# Reworking a Nanobody Against YtxJ, Swap by Swap

Our target was YtxJ, annotated as a redox-active protein of the bacillithiol system, from Planctomycetota. The stretch used here may be one domain of a longer protein. The binder was a nanobody, a single antibody domain that usually reaches its target through three loops: CDR1, CDR2 and CDR3. Nothing went to the bench; the structures and every effect on binding are a model's predictions.

Target sequence: MKHLQSLSDLDRALADPKGTVVLYKHSTQCGICDGAIDQIEQFLKDHPASAEFYYLDLLAHRDVSNEIAQRLGVKHESPQAIVLEGGKVAAVLNHRAIRVPALEKALHV

Starting nanobody: EVQLVESGGGVVQPGGSLRLSCVASRITYSLGIMAWYRQTPGNQRDWLATIFSKGLTSYADSVKGRFTVSRDNAKNTVYLQMNSLRPEDTALYYCRDANRDYWGQGTLVTVSS

Computed backbone of the complex, before any changes:
């Protein structure tokens, strides 16, 4: 899983023409965010080459989070997983919807 | 209230290895997403590695293949195994709990002949 730490990192993630990208916004919100990252970890264990996952630490990088919402036209939520196919939003999973079956469906696996 | 304590730093020759440890001070504290950073004098902290709650890992390009992060949740401990050390790896090494933005005090690693 890669990290989004700058607007340059976001530009590289959005410019990937080759595959499916998932932007995952993580906050220090307790139970829901812990549940969401656990589901992503399990998903990646089950499907290690399914997509390029980008992790965003919201506390450290609010500027990147704001730019994601503005450029993609997706209302900010936390936790949030945004699935991109060919640079376009294909699915958005918010809060407790971030689960292995939903990721499998969104990523066609 | 919770303290992160790094240990295992020291002086090592180039090509050598060190294992750093980071321990949370309270046994009821569950480690979340944990990361390692390093800092040289006059510079910002550089991110090195992250380990997620179930063991998924991510590495900076500068250390990939040489450094390995691991966790022992039963001991509330995260490790950084550093192999093939180089003089440019000389720095103060910090662990961080990314969920709460807690930092340790740092442990010094010096790589010199």
């Amino acid at each position: 899983m890669k990290h989004l730490q700058s607007l340059s990192d976001l530009d590289r993630a959005l410019a990937d023409p080759k595959g499916t990208v998932v932007l995952y916004k993580h906050s220090t919100q307790c139970g829901i965010c812990d549940g969401a990252i656990d589901q992503i970890e399990q998903f990646l264990k089950d499907h290690p080459a399914s997509a390029e996952f980008y992790y965003l630490d919201l506390l450290a990088h609010r500027d990147v989070s704001n730019e994601i919402a503005q450029r993609l036209g997706v209302k900010h939520e936390s936790p949030q997983a945004i699935v991109l196919e060919g640079g376009k939003v294909a699915a958005v999973l918010n809060h407790r919807a971030i689960r292995v079956p939903a990721l499998e469906k969104a990523l066609h696996v | 209230e919770v303290q992160l304590v790094e240990s295992g730093g020291g002086v090592v020759q180039p090509g050598g290895s060190l294992r750093l440890s980071c321990v949370a001070s309270r046994i009821t504290y569950s480690l979340g997403i944990m990361a390692w950073y390093r800092q040289t004098p006059g510079n910002q902290r550089d991110w090195l590695a992250t380990i997620f709650s179930k063991g998924l890992t991510s590495y900076a390009d500068s250390v990939k293949g040489r450094f390995t992060v691991s966790r022992d949740n039963a001991k509330n401990t995260v490790y950084l195994q550093m192999n093939s050390l180089r003089p440019e790896d000389t720095a103060l090494y910090y662990c961080r709990d990314a969920n709460r933005d807690y930092w340790g005090q740092g442990t010094l690693v010096t790589v010199s002949s």

Residues are numbered sequentially along each chain, so these are not standard antibody numbers.

How did the starting design sit on YtxJ? The model gave no placement we could trust, so no contact could be assigned to any of its residues. That is where the story opened. Each new design was built on the best one so far, which I'll call the parent sequence. Try guessing each result before I give it.

## p.Phe52Ile + p.Ser53His

The first design changed two neighbours in CDR2. Phe52, a large aromatic residue, became the branched aliphatic Ile, and the small polar Ser53 became His. Neither old residue had a contact we could name.

This design was a poorer predicted binder, so the parent sequence stood. The new residues had no reliable placement either, and the contacts therefore don't explain the drop. With two swaps made at once, we couldn't say which one did the harm.

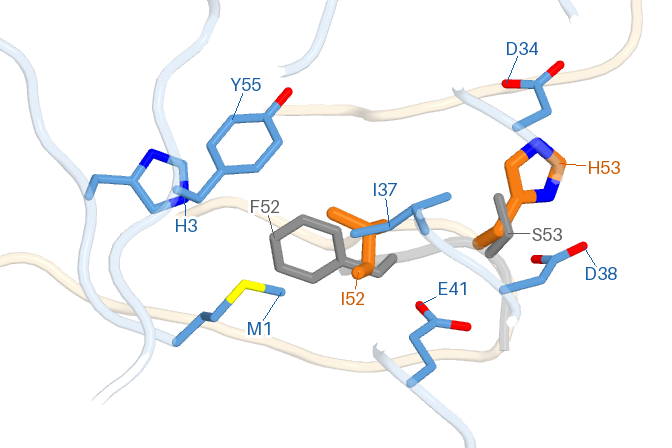
Close-up of p.Phe52Ile + p.Ser53His, with the old side chains in gray, the new ones in orange and target residues including Met1, His3, Ile37 and Glu41 in blue. These views use one predicted model apiece and draw its polar contacts as dashes; the text counts only contacts that most of the models share.

## p.Ser53Thr

Next came a gentle swap at position 53 alone. Thr keeps the hydroxyl of Ser and adds a methyl group. Ser53 still had no dependable contacts in the parent sequence.

Predicted affinity was about level, and the swap was not carried forward. Here, though, the model did offer an interface: the Thr53 side chain hydrogen-bonded to the target's Asp38 and Glu41, and its backbone also bonded to Glu41. Ser carries the same hydroxyl, which may be why the two scored alike.

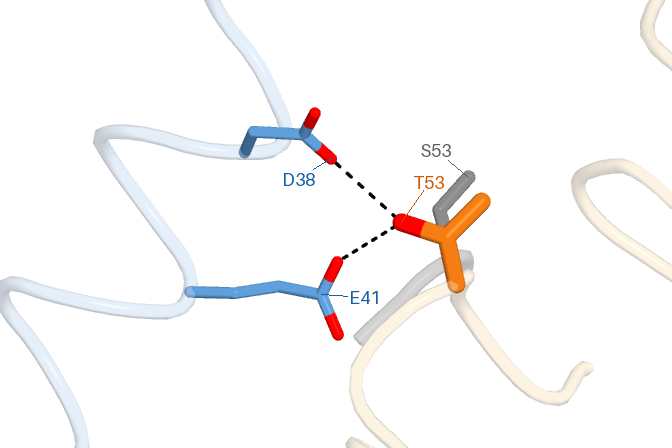
Close-up of p.Ser53Thr with the target residues Asp38 and Glu41.

## p.Phe52Ile

This design took the Ile52 swap by itself, leaving Ser53 in place. Phe52 again had no trusted contacts to lose.

It scored below the parent sequence, which was kept. Ile52 was unfavourable on its own, then, although the separate effect of His53 remained unknown. No reliable contacts appeared, but the loss of an aromatic ring is a plausible reason.

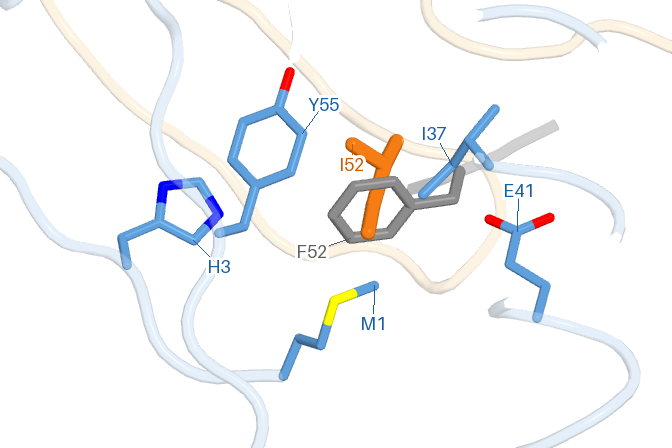
Close-up of p.Phe52Ile with the target residues Met1, His3, Ile37, Glu41 and Tyr55.

## p.Phe52Ala

Position 52 was then cut back to Ala, little more than a methyl group. The starting point was the same: Phe52 in the parent sequence, with no confident contacts.

The result was a predicted loss, and Phe52 stayed. Ala52 had no settled placement. Like Ile, Ala lacks a ring, and it is also much smaller, so the result fits the idea that this position favours an aromatic side chain.

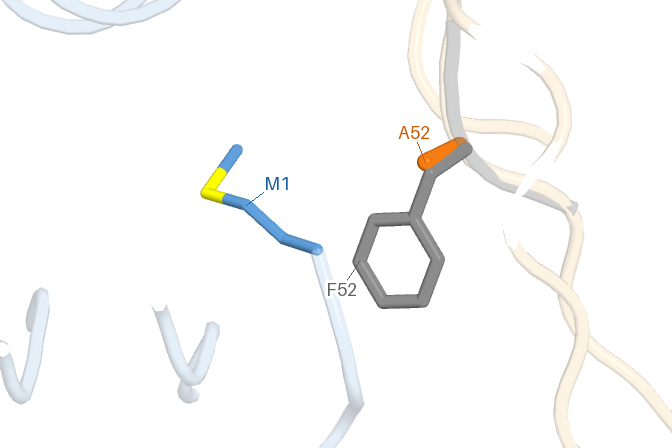
Close-up of p.Phe52Ala with the target residue Met1, the old binder laid onto the new pose.

## p.Phe52Tyr + p.Ser53Met

Now an aromatic residue replaced an aromatic one: Phe52 became Tyr, which adds a hydroxyl to the ring. Alongside it, Ser53 became Met, longer and greasy. Neither old residue had an assignable contact.

Predicted affinity fell, and both swaps were dropped. No dependable contacts came with the new pair, so the structure gave no reason, and the design couldn't tell us whether Tyr52, Met53 or the combination was at fault.

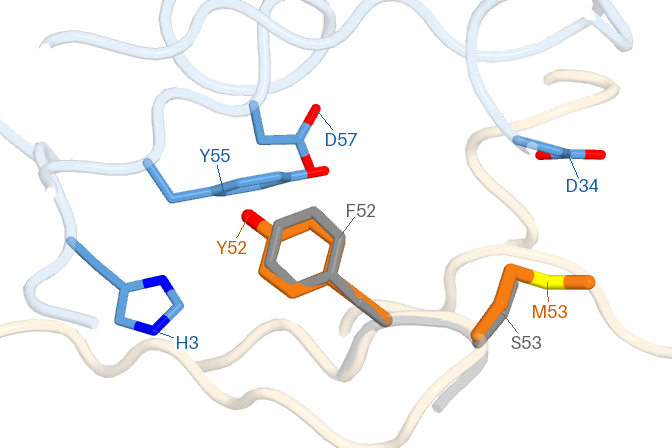
Close-up of p.Phe52Tyr + p.Ser53Met with the target residues His3, Asp34, Tyr55 and Asp57, the old binder laid onto the new pose.

## p.Lys54Arg + p.Arg96Lys

This design traded one positive charge for another in two loops. Lys54 in CDR2 became Arg, and Arg96 in CDR3 became Lys. The net charge was unchanged, and the contacts of both old residues were still unknown.

It was a poorer predicted binder, and the parent sequence remained as it was. Because total charge had been conserved, charge alone can't account for the loss. The model showed no trustworthy contacts that might.

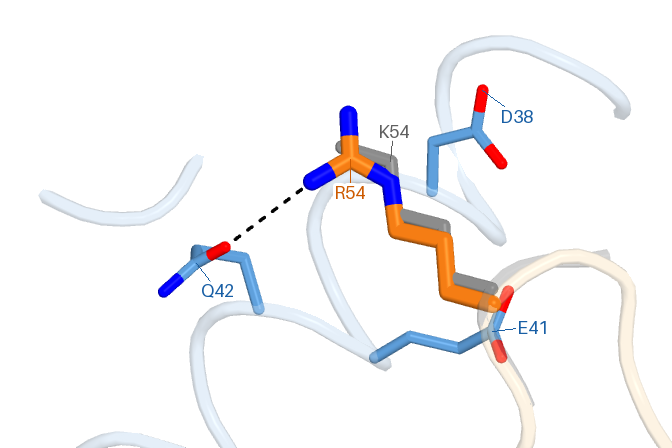
Close-up of p.Lys54Arg with the target residues Asp38, Glu41 and Gln42.

## p.Ser53Gly + p.Ser58Arg + p.Asn99Val

Three swaps came together here. In CDR2, Ser53 lost its side chain to Gly and Ser58 gained a long positive one as Arg. In CDR3, the polar Asn99 became the hydrophobic Val. None of the three old residues had a confident contact.

The design scored below the parent sequence, and nothing was carried forward. The new residues had no clear placement, and the blame can't be divided among three simultaneous changes.

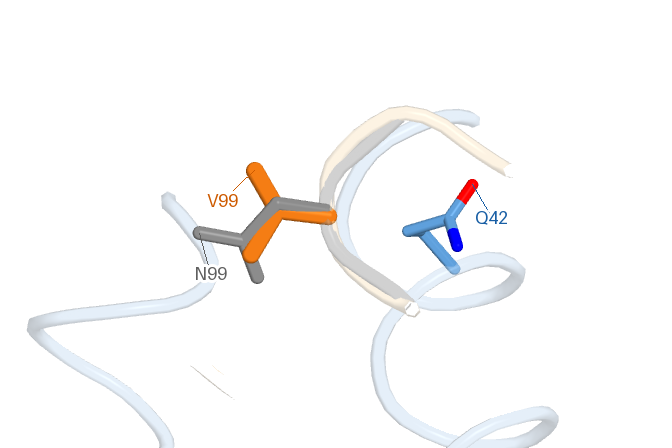
Close-up of p.Asn99Val with the target residue Gln42, the old binder laid onto the new pose.

## p.Phe52Tyr

Tyr52 returned, this time without Met53. As before, Phe52 brought no confident contacts to compare against.

This was a better predicted binder, and Tyr52 entered the parent sequence. The ring now lay against the target's Met1, Ile37, Glu41 and Tyr55, and the side chain hydrogen-bonded to His3. Tyr probably helped by keeping the aromatic ring while adding a polar group. It also settled the earlier question: with Tyr52 in place, Met53 was the unfavourable partner.

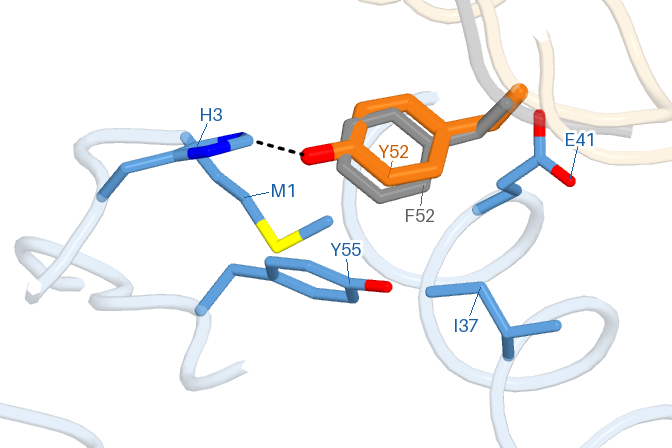
Close-up of p.Phe52Tyr with the target residues Met1, His3, Ile37, Glu41 and Tyr55.

## p.Arg96Lys

With a confident interface in hand, we could see what Arg96 in CDR3 was doing: it formed a salt bridge with Asp57, on a strand of the target. This design replaced it with Lys, also positively charged.

Predicted affinity fell by a large margin, and Arg96 was retained. The model no longer found a reliable placement. Since Lys keeps the charge, a positive charge by itself was apparently not enough here.

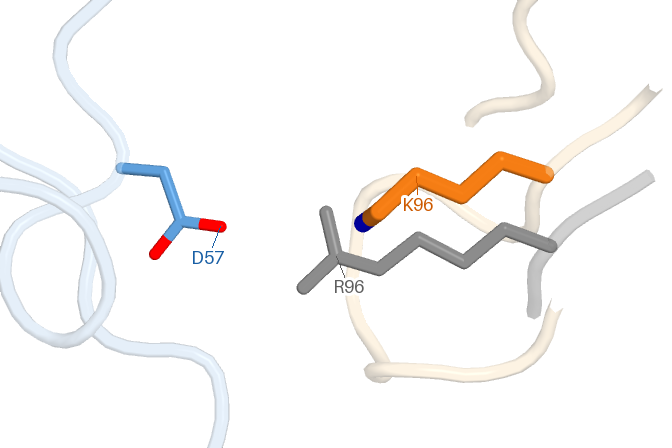
Close-up of p.Arg96Lys with the target residue Asp57.

## p.Thr50Tyr + p.Tyr52Gly + p.Gly55Ala

All three of these swaps fell in CDR2. Thr50, which only grazed His3, became the bulky Tyr. Tyr52, with its contacts to Met1, His3, Ile37, Glu41 and Tyr55, became Gly. Gly55, whose backbone hydrogen-bonded to Glu41, became Ala.

The outcome was a large predicted loss, and the parent sequence was unchanged. The confident placement was gone. Removing the Tyr52 side chain removed everything it had contacted, a likely contributor, but the three effects weren't separated.

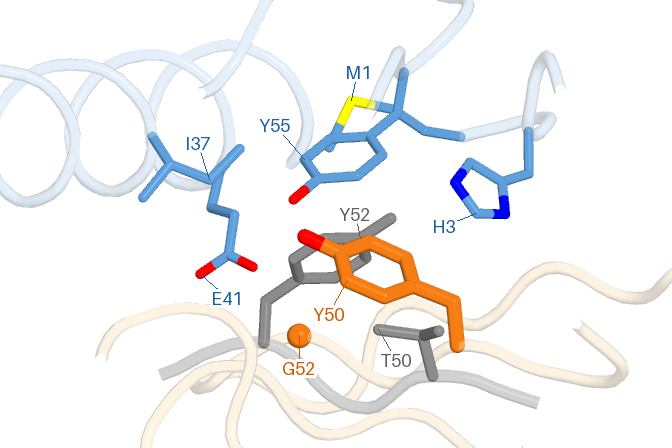
Close-up of p.Thr50Tyr + p.Tyr52Gly with the target residues Met1, His3, Ile37, Glu41 and Tyr55.

## p.Thr50Phe

Position 50 was then tested alone. Thr50, still with only its slight touch on His3, became Phe, much larger and without a hydroxyl.

It was a poorer predicted binder, so Thr50 stayed. Phe50 had no dependable contacts. Its added bulk may have been hard to accommodate, though the model didn't show that directly.

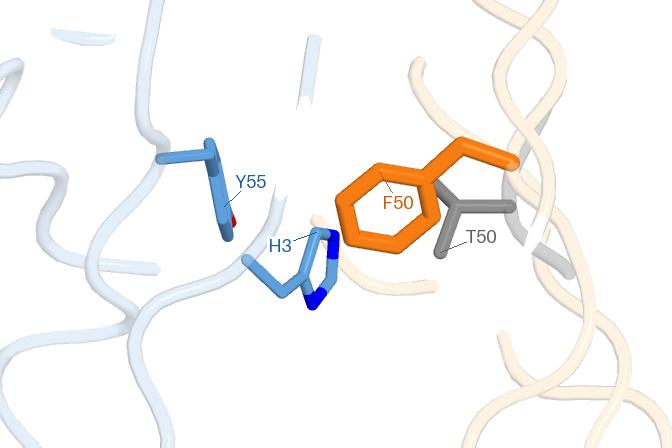
Close-up of p.Thr50Phe with the target residues His3 and Tyr55.

## p.Arg96Ala

Back in CDR3, Arg96 and its salt bridge to Asp57 came up again. This time the replacement was Ala, which is small and uncharged.

The design scored far below the parent sequence, and Arg96 was kept. No reliable placement survived. Ala can't form a salt bridge, so losing the pairing with Asp57 is a reasonable explanation.

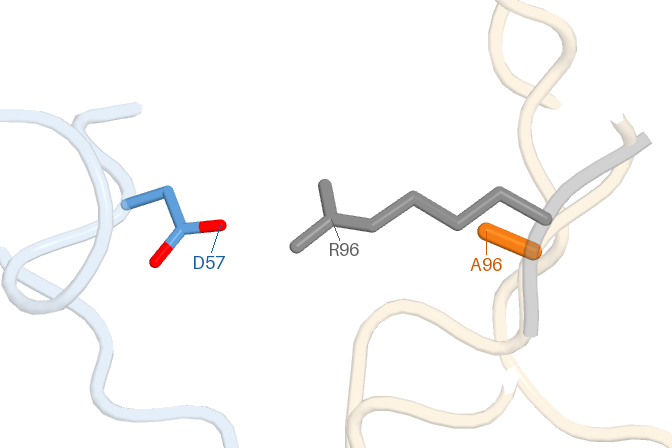
Close-up of p.Arg96Ala with the target residue Asp57.

## p.Ile33Leu

We turned to CDR1, where Ile33 rested against the target's His26 and Ile37. Leu has the same number of carbons and is just as greasy, but branches differently.

Here was a large predicted gain, and Leu33 joined the parent sequence. Leu33 contacted Ile37 and Tyr55, giving up His26. Other residues shifted too. The binder's Trp47 now met Lys2 and hydrogen-bonded to His3. Tyr52 bonded to the backbone of Met1, but lost its bond to His3 and its contact with Tyr55, while Leu56 lost contact with Met1. With size and greasiness so similar, the gain may owe more to this wider resettling than to Leu33 itself.

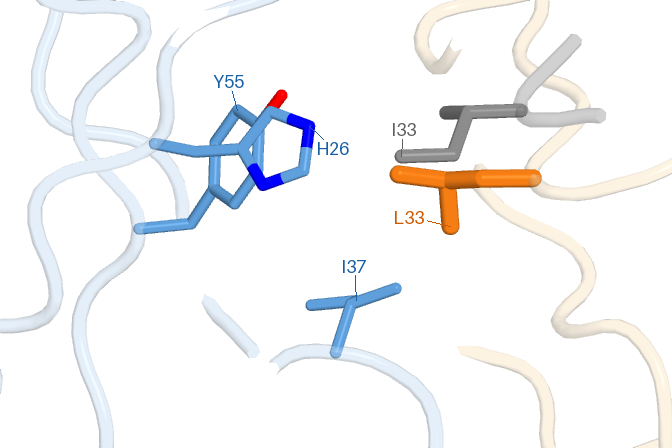
Close-up of p.Ile33Leu with the target residues His26, Ile37 and Tyr55.

## p.Leu33Val + p.Ser53Arg

The next design trimmed Leu33, which touched Ile37 and Tyr55, to the smaller Val. It also turned Ser53 into Arg. The Ser53 side chain had hydrogen-bonded to Asp38 and Glu41, with a further backbone bond to Glu41.

The pair was a better predicted binder, and both swaps were carried forward. Val33 kept Ile37 but not Tyr55. Arg53 formed a salt bridge with Asp38 and kept the backbone bond to Glu41. Elsewhere, the binder's Asn99 gained a hydrogen bond to Asp34. Opposite charges meeting at Asp38 probably helped, but neither swap was tested alone.

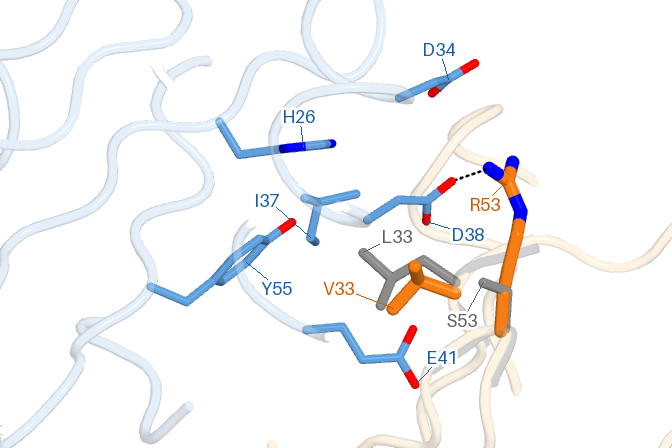
Close-up of p.Leu33Val + p.Ser53Arg with target residues including Asp34, Ile37, Asp38, Glu41 and Tyr55.

## p.Ala98Glu

In CDR3, Ala98 had only brushed His26, Thr28 and Tyr55. This design gave the position a longer, negatively charged side chain, Glu.

It scored about level with the parent sequence, which kept Ala98. Glu98 hydrogen-bonded to Tyr55 through its side chain and to His26 through its backbone, yet it also came close to the target's Asp57, another negative charge. That repulsion may have offset the new bonds.

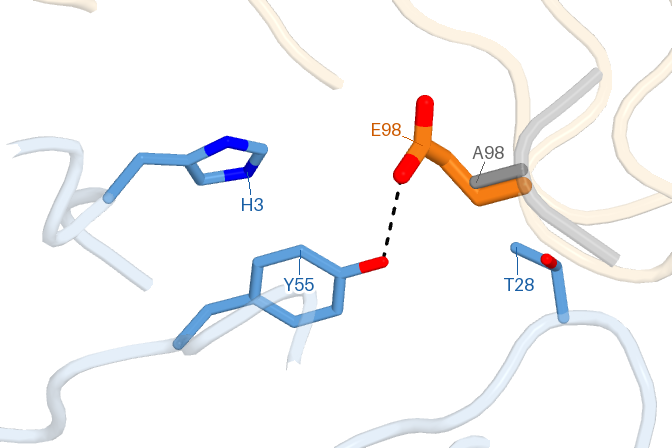
Close-up of p.Ala98Glu with the target residues His3, Thr28 and Tyr55.

## p.Lys54Arg + p.Asn99Ser

Lys54 in CDR2 had backbone hydrogen bonds to Glu41 and Lys45, side-chain contact with both, and a hydrogen bond to Gln42. It became Arg. Asn99 in CDR3, which bonded to and rested against Asp34, became the shorter Ser.

Predicted affinity barely moved, and neither swap was kept. Arg54 held its backbone bonds and its contact with Glu41, but lost the bond to Gln42. Ser99 kept the bond to Asp34. Arg53 gained a salt bridge with Asp34 and contact with Asp38, and the binder's Asp101 bonded to Thr28. Gains and losses may simply have balanced.

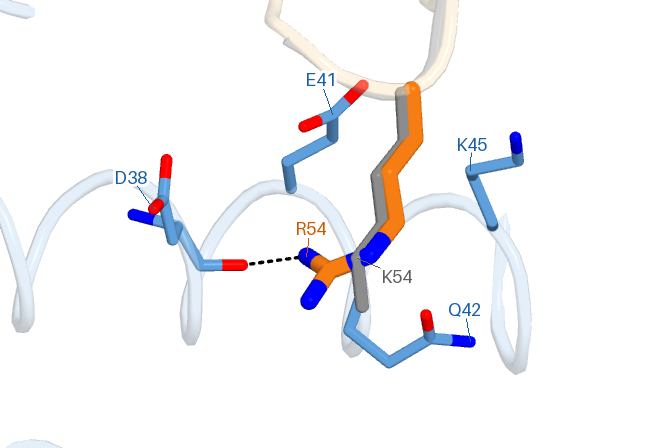
Close-up of p.Lys54Arg with the target residues Asp38, Glu41, Gln42 and Lys45.

## p.Ser30Arg + p.Lys54Arg + p.Ala98Glu

Two familiar swaps returned with a new one. Ser30 in CDR1, which had no steady contact with the target, became Arg. Lys54, with its links to Glu41, Gln42 and Lys45, became Arg as well. Ala98, still only skimming His26, Thr28 and Tyr55, became Glu.

Together they gave a predicted gain, and all three entered the parent sequence. Arg54 now formed a salt bridge with Glu41, a pairing of opposite charges that may have contributed. Glu98 again bonded to Tyr55 and, through its backbone, to His26. Arg30 still made no steady contact, so its share is unclear.

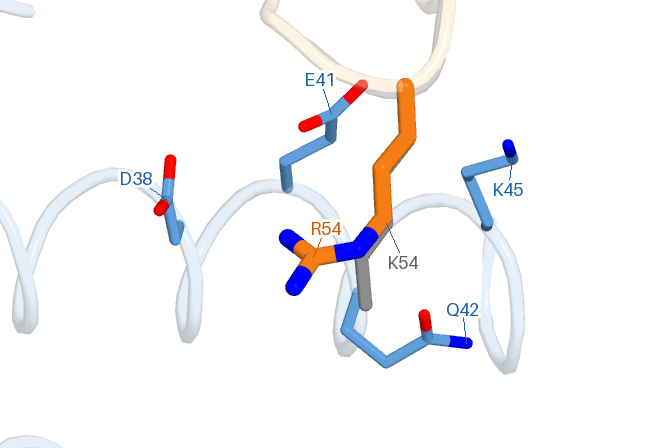
Close-up of p.Lys54Arg with the target residues Asp38, Glu41, Gln42 and Lys45.

## p.Tyr52Ala + p.Leu56Tyr + p.Arg100Trp

This design altered three contact residues. Tyr52 bonded to the backbone of Met1 and lay against Met1, Ile37 and Glu41; it became Ala. Leu56 touched Glu41, Leu44 and Lys45, with a backbone bond to Glu41; it became Tyr. Arg100 in CDR3, in a salt bridge with Asp34, became Trp.

It was a far poorer predicted binder, and none of the swaps was kept. The confident placement disappeared. Losing the Tyr52 ring and the Arg100 charge could each have hurt, but the design doesn't separate them.

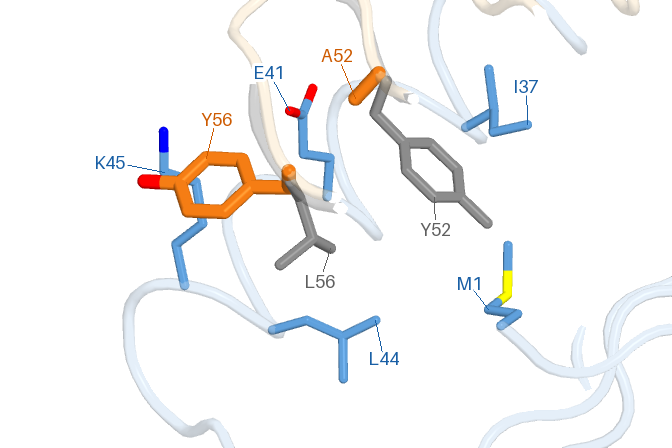
Close-up of p.Tyr52Ala + p.Leu56Tyr with the target residues Met1, Ile37, Glu41, Leu44 and Lys45, the variant laid onto the earlier design's pose.

## Where the design ended up

The overall best was the parent sequence left standing, completed by the Arg30, Arg54 and Glu98 swaps. It also carried Val33, Tyr52 and Arg53, and was predicted to bind far better than the starting nanobody, through an interface the model placed with confidence.

Final nanobody: EVQLVESGGGVVQPGGSLRLSCVASRITYRLGVMAWYRQTPGNQRDWLATIYRRGLTSYADSVKGRFTVSRDNAKNTVYLQMNSLRPEDTALYYCRDENRDYWGQGTLVTVSS

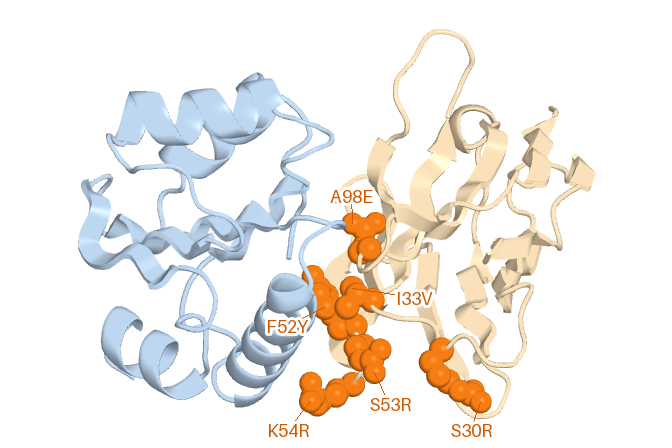
The whole final complex, with the target in pale blue, the binder in pale orange and the side chains that differ from the start as orange spheres.

## What this target wants from a binder

The predictions favored a greasy and aromatic patch surrounded by positive charge. YtxJ offered Met1 and Ile37 for the first, and the acidic residues Asp34, Asp38, Glu41 and Asp57 for the second.

Position 52 called for an aromatic residue, with Tyr ahead of Phe. Ile and Ala each lowered the prediction when tested alone in place of Phe. Position 33 suited an aliphatic residue touching Ile37: Leu was far ahead of Ile, while Val's further gain came jointly with Arg53.

Position 96 was the strictest. Arg paired with Asp57, and both Lys and Ala were far worse, so matching the charge alone was not a safe substitute. Arg53 and Arg54 also faced acidic residues in the final model, but their gains came in combinations. Arg100 paired with Asp34 and is best left alone, though it was only altered alongside other changes.

Thr50 is worth keeping, since Phe there was unfavourable by itself. At position 53, Thr matched Ser, while Met was unfavourable next to Tyr52. Glu98 was neutral alone and helped only in company, so a negative charge near Asp57 deserves caution. Arg30's value remains open.

For a next round, the predictions favor holding Tyr52 and Arg96 fixed, keeping position 33 aliphatic and position 50 small, and testing the combined swaps one at a time.